# Nanobody variants against the phosphocarrier protein HPr

A lone phenylalanine, set in a loop beside helices, is the only aromatic residue at this site on the phosphocarrier protein HPr from Mycoplasmatota. Around it, leucines and alanines offer nonpolar surface, while lysines and acidic residues supply charge. Every structure and effect described here was computed, and none rests on a binding measurement.

Target sequence: MVTFSGTVIDKLGFHARPASKVAKLAAEFKSEVKIFTGEKSGNAKSIMNIMALGIKSGADFRFEITGEDENEAAKAIKDLIIAEKLILE

Starting nanobody (VHH) sequence: QGQLVESGGGLVQPGGSLRLSCADAGSFDDVDFVGWYRQAPGKERELVARILLGVLTDYADFVKGRFTISRDNAKSTLYLQMNSLKPEDTAMYYCAKGDLPGGTSTILYWGQGTRVTVSA

Modelled complex:
Amino acid sequence: MVTFSGTVIDKLGFHARPASKVAKLAAEFKSEVKIFTGEKSGNAKSIMNIMALGIKSGADFRFEITGEDENEAAKAIKDLIIAEKLILE
Amino acid sequence: QGQLVESGGGLVQPGGSLRLSCADAGSFDDVDFVGWYRQAPGKERELVARILLGVLTDYADFVKGRFTISRDNAKSTLYLQMNSLKPEDTAMYYCAKGDLPGGTSTILYWGQGTRVTVSA
Repeated sequence: MVTFSGTVIDKLGFHARPASKVAKLAAEFKSEVKIFTGEKSGNAKSIMNIMALGIKSGADFRFEITGEDENEAAKAIKDLIIAEKLILE
Repeated sequence: QGQLVESGGGLVQPGGSLRLSCADAGSFDDVDFVGWYRQAPGKERELVARILLGVLTDYADFVKGRFTISRDNAKSTLYLQMNSLKPEDTAMYYCAKGDLPGGTSTILYWGQGTRVTVSA
């Protein structure tokens, strides 16, 4: 299992545009991809699950990624959310 | 048409190099992938390389290690650096962009292509 965390800097939060891209990217991997905010969690391969978390600007989130391609998935997803300016790195 | 315009093709000797460019009057951010395809005489178009969602690079097995795809987001330009060219790389090279609905690639736009000829 690979994990990483971030804090949303986008003024619109973890909104539909980055959520859609994360879901599409995560679907390219065999690993399970879960996203957490506090005690709430969802399947990050589902845009609806990500949006339902309501992750607002300034909120923390964590990904948990488990599977044979977990390292590749974690790197790709982290690179994507940095490129979308959802977090700083 | 003004959406995708390829350039940089030409005649080159085996072992030579070319750099292809693809200018997009629109934006690469509105699609799931951008990439290069090629079509040799008498063959179907085939993937050469693509960038998925700006972060994942996919190369066809036949070009791995010799070609490098890259993009310049500020200029909306896609590149293909082709090194160690072989006669079997002779083809029309097309820039394309598209989406991944349900995990299946769908090309939305094609360029008109640029010809690459590798001959002694």

Residues are numbered sequentially along each chain, not by an antibody scheme. Each step made one replacement in the binder and was compared with the reference, meaning the best design up to that point.

## Step 1: D32S

D32S, in the binder's CDR1, was predicted to impair binding severely. The aspartate had rested against target K24 and formed a salt bridge with it, whereas the serine variant could not be placed reliably on the target. Serine is short and neutral, so loss of the charge pair was a likely cause.

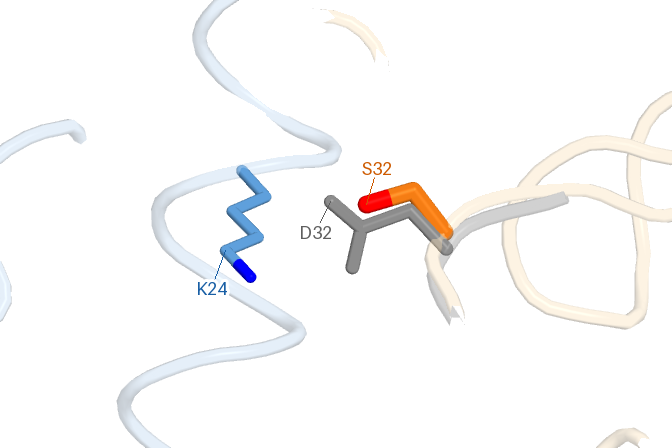
D32S laid onto the earlier design's pose near target K24, with the old side chain in gray, the new one in orange and the target in blue. Throughout, dashed lines are the polar contacts of just the one model drawn; only those that persist from model to model count as bonds in the text.

## Step 2: L52I

In CDR2, L52I was computed to be favorable and entered the reference. Leucine had lain against target E28, which isoleucine only grazed. Isoleucine branches closer to the backbone and may have suited the loop's shape, but the contacts did not explain the gain.

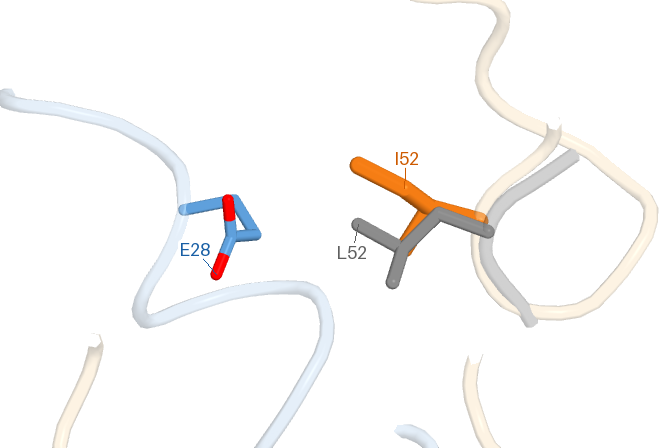
L52I beside target E28.

## Step 3: L56Q

The CDR2 replacement L56Q was computed to be strongly unfavorable and was dropped. Leucine had covered target L25 and F29, while glutamine kept only the contact with F29. A polar amide was probably a poor partner for this hydrophobic patch.

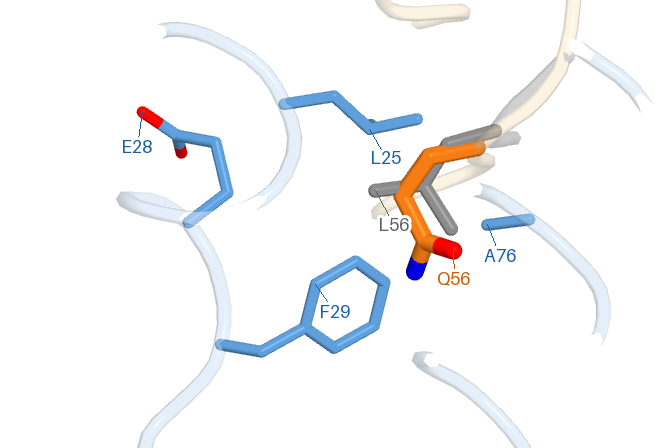
L56Q with target L25, E28, F29 and A76.

## Step 4: R50E

Reversing a CDR2 charge with R50E was predicted to impair binding greatly. Arginine had made only light contact with target E28, yet the glutamate variant had no dependable binding pose. Charges act beyond touching distance, so an attraction to E28 may have turned into repulsion.

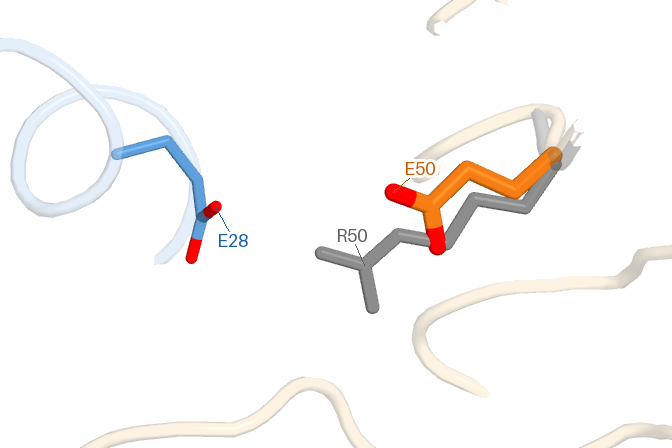
R50E superimposed on the earlier design's pose, with target E28.

## Step 5: R50D

R50D was also computed to be highly unfavorable, and arginine stayed. Where arginine had brushed target E28, aspartate left the placement of the whole binder uncertain. Acids of two lengths had now fared alike, which pointed to charge, although no neutral residue was tested here.

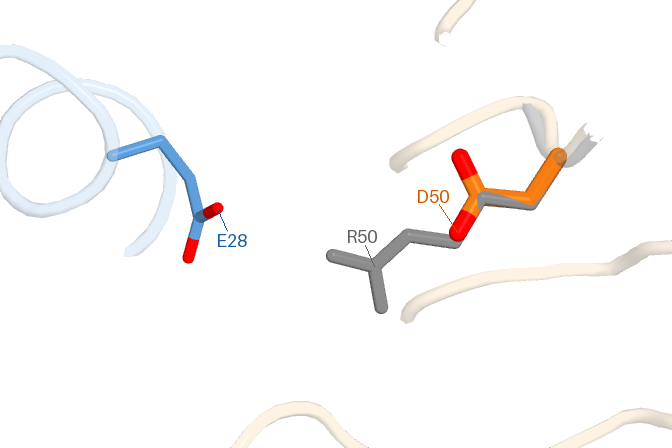
R50D laid onto the earlier design's pose near target E28.

## Step 6: L56Y

L56Y was predicted to improve binding and was carried forward. Tyrosine kept leucine's contacts with target L25 and F29, reached A76 and E72, and hydrogen-bonded to E72. Its ring plausibly covered more of the nonpolar patch while presenting a hydroxyl to the acid at the edge. Nearby, binder L53 traded target K24 for L80, and binder V55 lost contact with target L25.

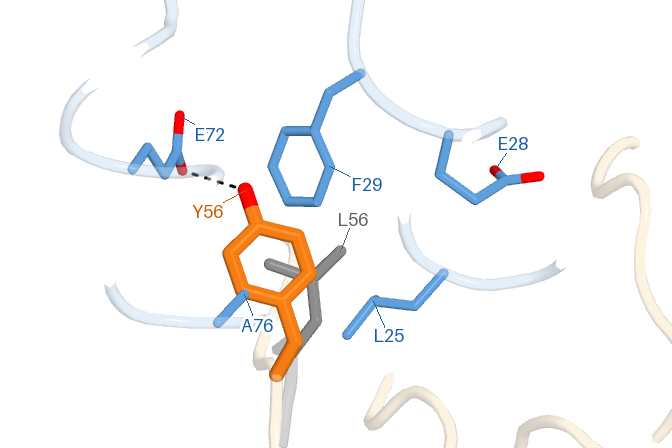
L56Y among target L25, E28, F29, E72 and A76.

## Step 7: L53W

Enlarging a CDR2 side chain with L53W was computed to be unfavorable, so leucine remained. Leucine had touched target K21, L25 and L80; tryptophan kept K21 and L80 but exchanged L25 for K24. Binder I52 picked up target L25, and binder V55 lost target D79. The bulky indole may have shifted how the loop sat.

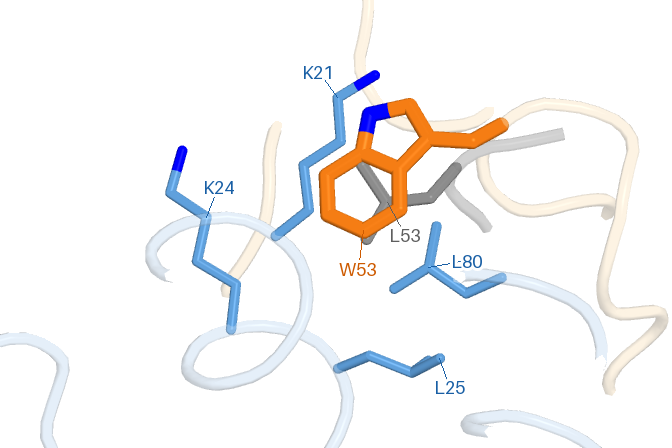
L53W with target K21, K24, L25 and L80.

## Step 8: Y56V

Y56V was predicted to impair binding sharply. Valine still met target L25 and A76, but it lost F29 and E72, including the hydrogen bond. Binder V55 also exchanged target D79 for A83. A small hydrophobic side chain apparently could not span the surface that tyrosine had covered.

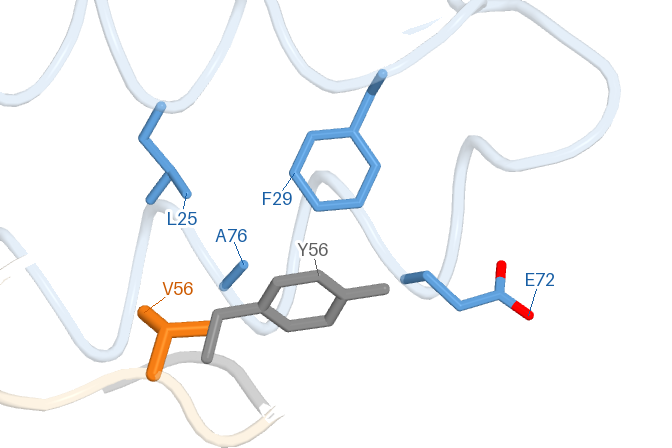
Y56V with target L25, F29, E72 and A76.

## Step 9: V55N

At the neighboring CDR2 position, V55N was computed to be very unfavorable. Valine had sat against target D79 and L80, whereas asparagine only skimmed these and A83. The amide probably paid a cost for leaving water without replacing valine's nonpolar packing.

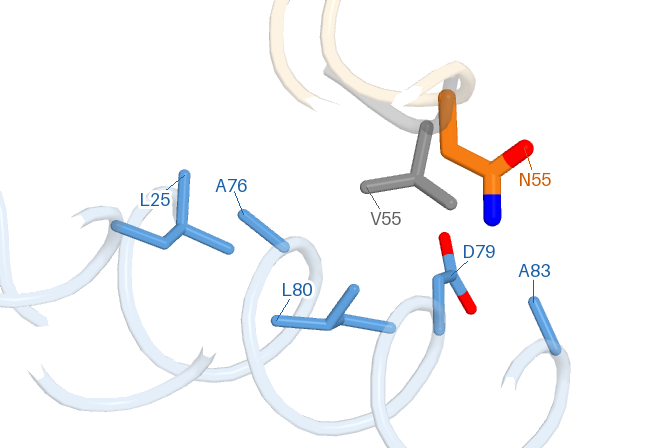
V55N near target L25, A76, D79, L80 and A83.

## Step 10: V55I

The conservative replacement V55I was predicted to impair binding, though less than V55N. Isoleucine held on to target L80 but lost D79. Because the side chain remained hydrophobic and branched, the result suggested little room for even one extra carbon.

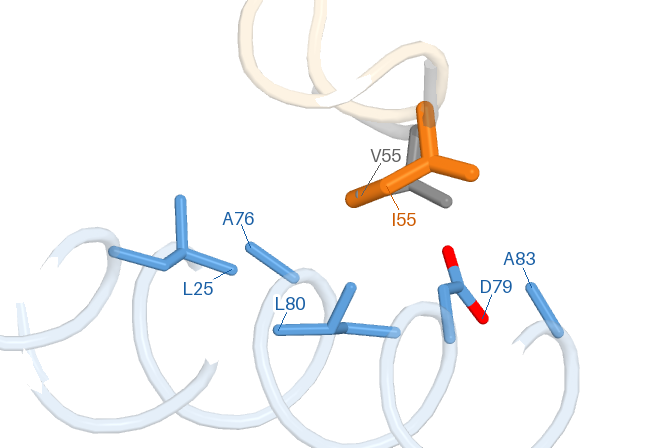
V55I near target L25, A76, D79, L80 and A83.

## Step 11: V55W

V55W was computed to be strongly unfavorable, leaving valine in the reference. Valine had fitted against target D79 and L80, but with tryptophan no trustworthy arrangement of the complex emerged. Crowding against the target helix was a reasonable inference, consistent with the milder penalty for isoleucine.

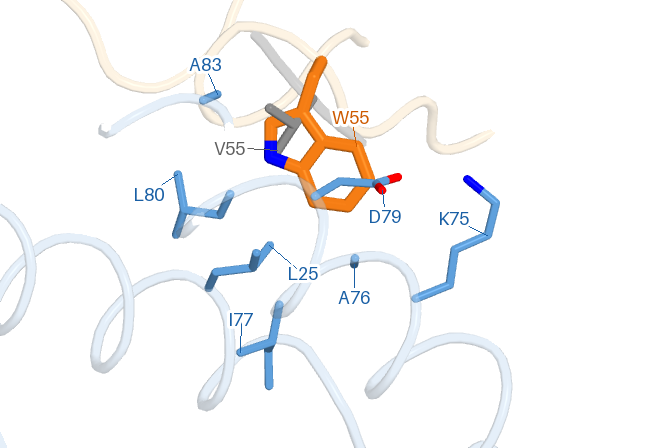
V55W laid onto the earlier design's pose, with target residues including L25, A76, D79, L80 and A83.

## Step 12: D32N

Back in CDR1, D32N was predicted to impair binding severely. Aspartate had formed the salt bridge to target K24, and the asparagine variant could not be positioned with any certainty. Asparagine has nearly the same shape but no charge. Together with D32S, this implied that the negative charge was what mattered.

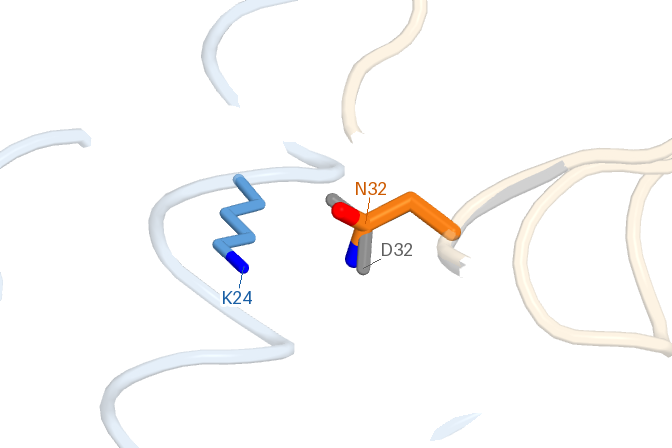
D32N superimposed on the earlier design's pose, with target K24.

## Step 13: L100E

L100E, in CDR3, was computed to be highly unfavorable. Leucine had lain against target K24 and E28. Glutamate lost K24 and brought its negative charge close to that of E28, a likely source of repulsion. Binder L53 also shifted from target L80 to K24.

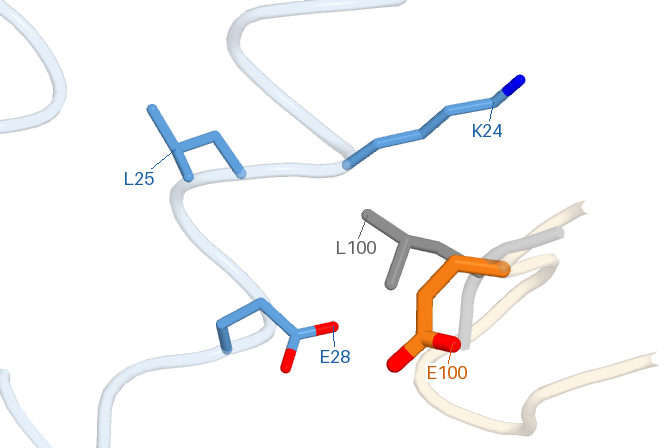
L100E with target K24, L25 and E28.

## Step 14: Y56S

With Y56S, binding was predicted to be greatly impaired. Serine made only glancing contact with target L25, F29 and A76 and had no hydrogen bond to E72, while binder L53 lost target L80. A hydroxyl seemed of little use without the ring that carried it outward and covered the patch, and tyrosine stayed.

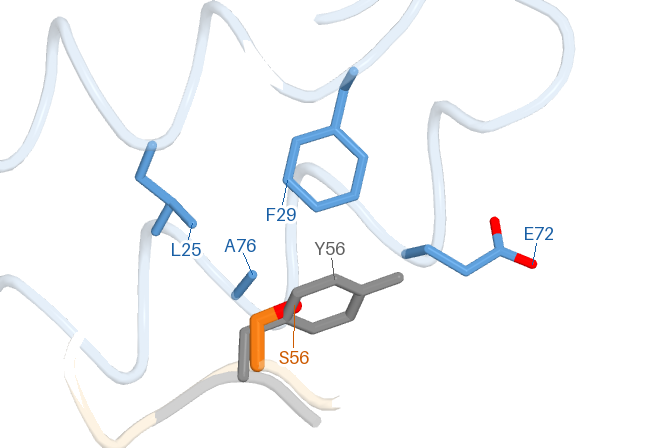
Y56S with target L25, F29, E72 and A76.

## Step 15: L100Y

L100Y was computed to be strongly unfavorable, so leucine was kept. Tyrosine contacted target K24 and E28 just as leucine had, leaving the penalty without a clear local explanation. As with L100E, binder L53 moved from target L80 to K24, which hinted that both replacements disturbed the seating of CDR2.

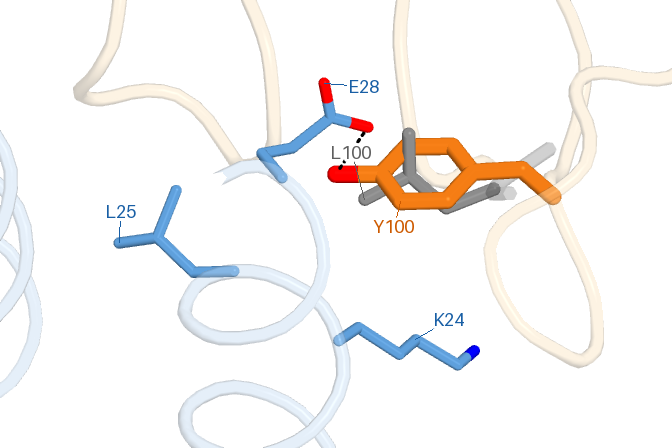
L100Y with target K24, L25 and E28.

## Step 16: F28L

F28L, in the binder's CDR1, was predicted to leave binding about the same and was not adopted. Neither phenylalanine nor leucine made lasting contact with the target, which probably explained the tolerance.

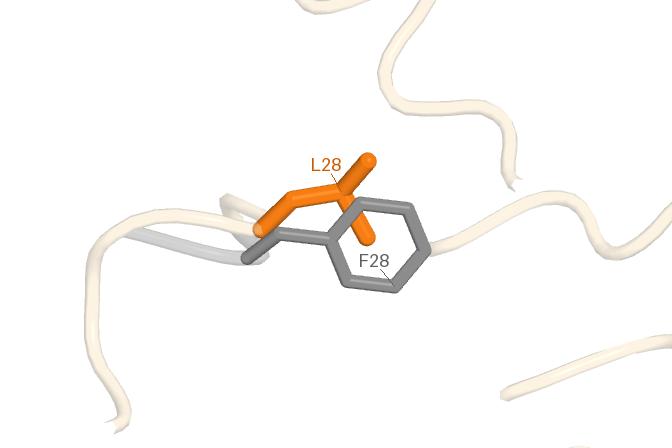
F28L in the binder, with no target residue close enough to be drawn.

## Step 17: T57I

The CDR2 replacement T57I was computed to be roughly neutral, and the reference kept threonine. Although the position directly followed binder Y56, neither side chain engaged the target consistently. Its polarity therefore seemed to matter little to the interface.

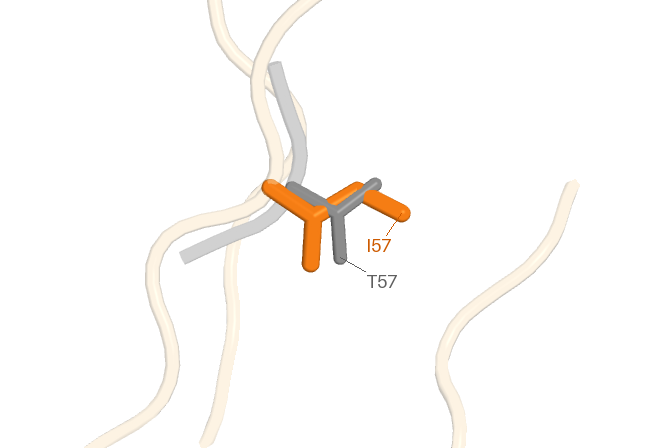
T57I, with no target residue near enough to appear.

## Step 18: L53F

L53F was predicted to improve binding and joined the reference. Phenylalanine retained leucine's contacts with target K21, L25 and L80 and added K24. A flat ring can lie along the nonpolar stems of lysines while also meeting leucines. Unlike tryptophan, it gained K24 without giving up L25, suggesting that a single ring was a better fit.

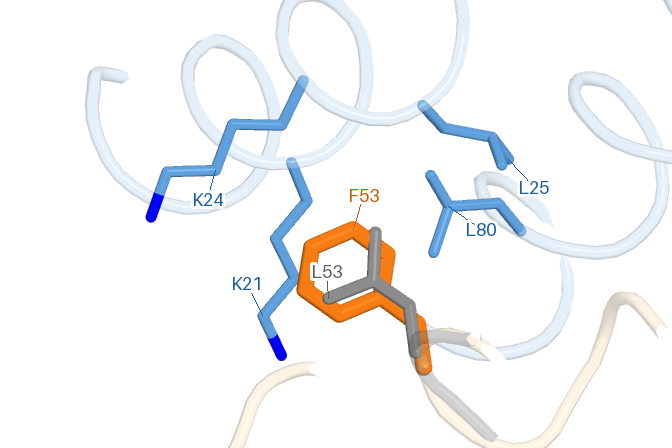
L53F among target K21, K24, L25 and L80.

## Step 19: P101S

In CDR3, P101S was computed to be favorable and was retained. Neither proline nor serine touched the target steadily, but binder D32 regained close packing against target K24 alongside its salt bridge. Removing proline's backbone constraint may have let the loops settle differently, although the contacts did not establish a mechanism.

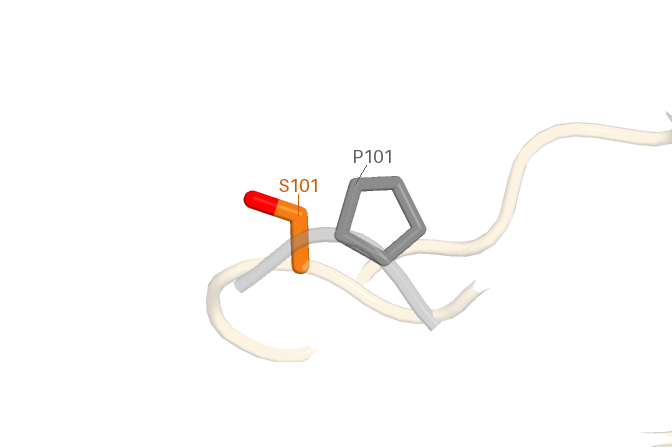
P101S, with no target residue within drawing range.

## The final design

The best design overall carried L52I + L53F + Y56 in place of L56 + P101S, that is, the replacements from steps 2, 18, 6 and 19. Together they were predicted to improve binding greatly over the start, and the interface was modelled with confidence.

Final sequence: QGQLVESGGGLVQPGGSLRLSCADAGSFDDVDFVGWYRQAPGKERELVARIIFGVYTDYADFVKGRFTISRDNAKSTLYLQMNSLKPEDTAMYYCAKGDLSGGTSTILYWGQGTRVTVSA

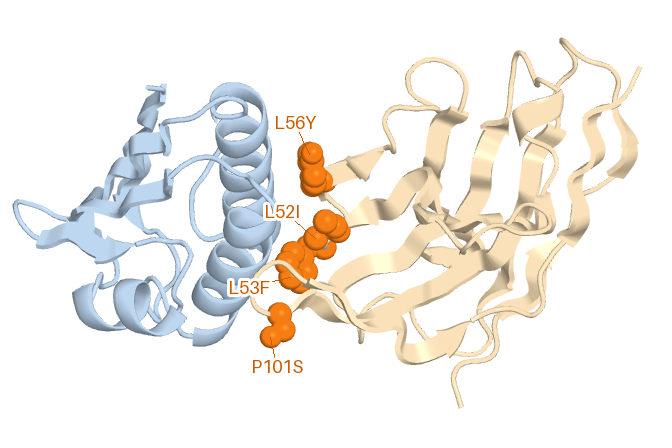
The whole final complex, with the target in pale blue, the binder in pale orange and the side chains that differ from the start as orange spheres.

## What this target wants from a binder

The predictions favored a hydrophobic CDR2 surface fitted closely to the target's leucines and phenylalanine. Binder position 56 did best with tyrosine, which spanned target L25, F29 and A76 and hydrogen-bonded to E72. Position 53 preferred phenylalanine, lying against target K21, K24, L25 and L80. Position 55 favored a small, nonpolar valine against target D79 and L80.

Around that core, the predictions favored complementary charges. In the final model, binder D32 formed a salt bridge with target K24, and binder R50 formed one with target E28. Binder L100 rested against both of those target residues and outperformed glutamate and tyrosine. Isoleucine at binder position 52 and serine at 101 helped for reasons that were probably indirect, while the replacements tried at 28 and 57 made little difference.

The changes to avoid, by these predictions, were neutralizing binder D32, placing an acid near target E28 from position 50 or 100, and putting a small or nonaromatic polar residue at 56 or an amide at 55. Extra bulk helped only where it appeared to fit: tryptophan at 53, isoleucine or tryptophan at 55, and tyrosine at 100 were all computed to be unfavorable.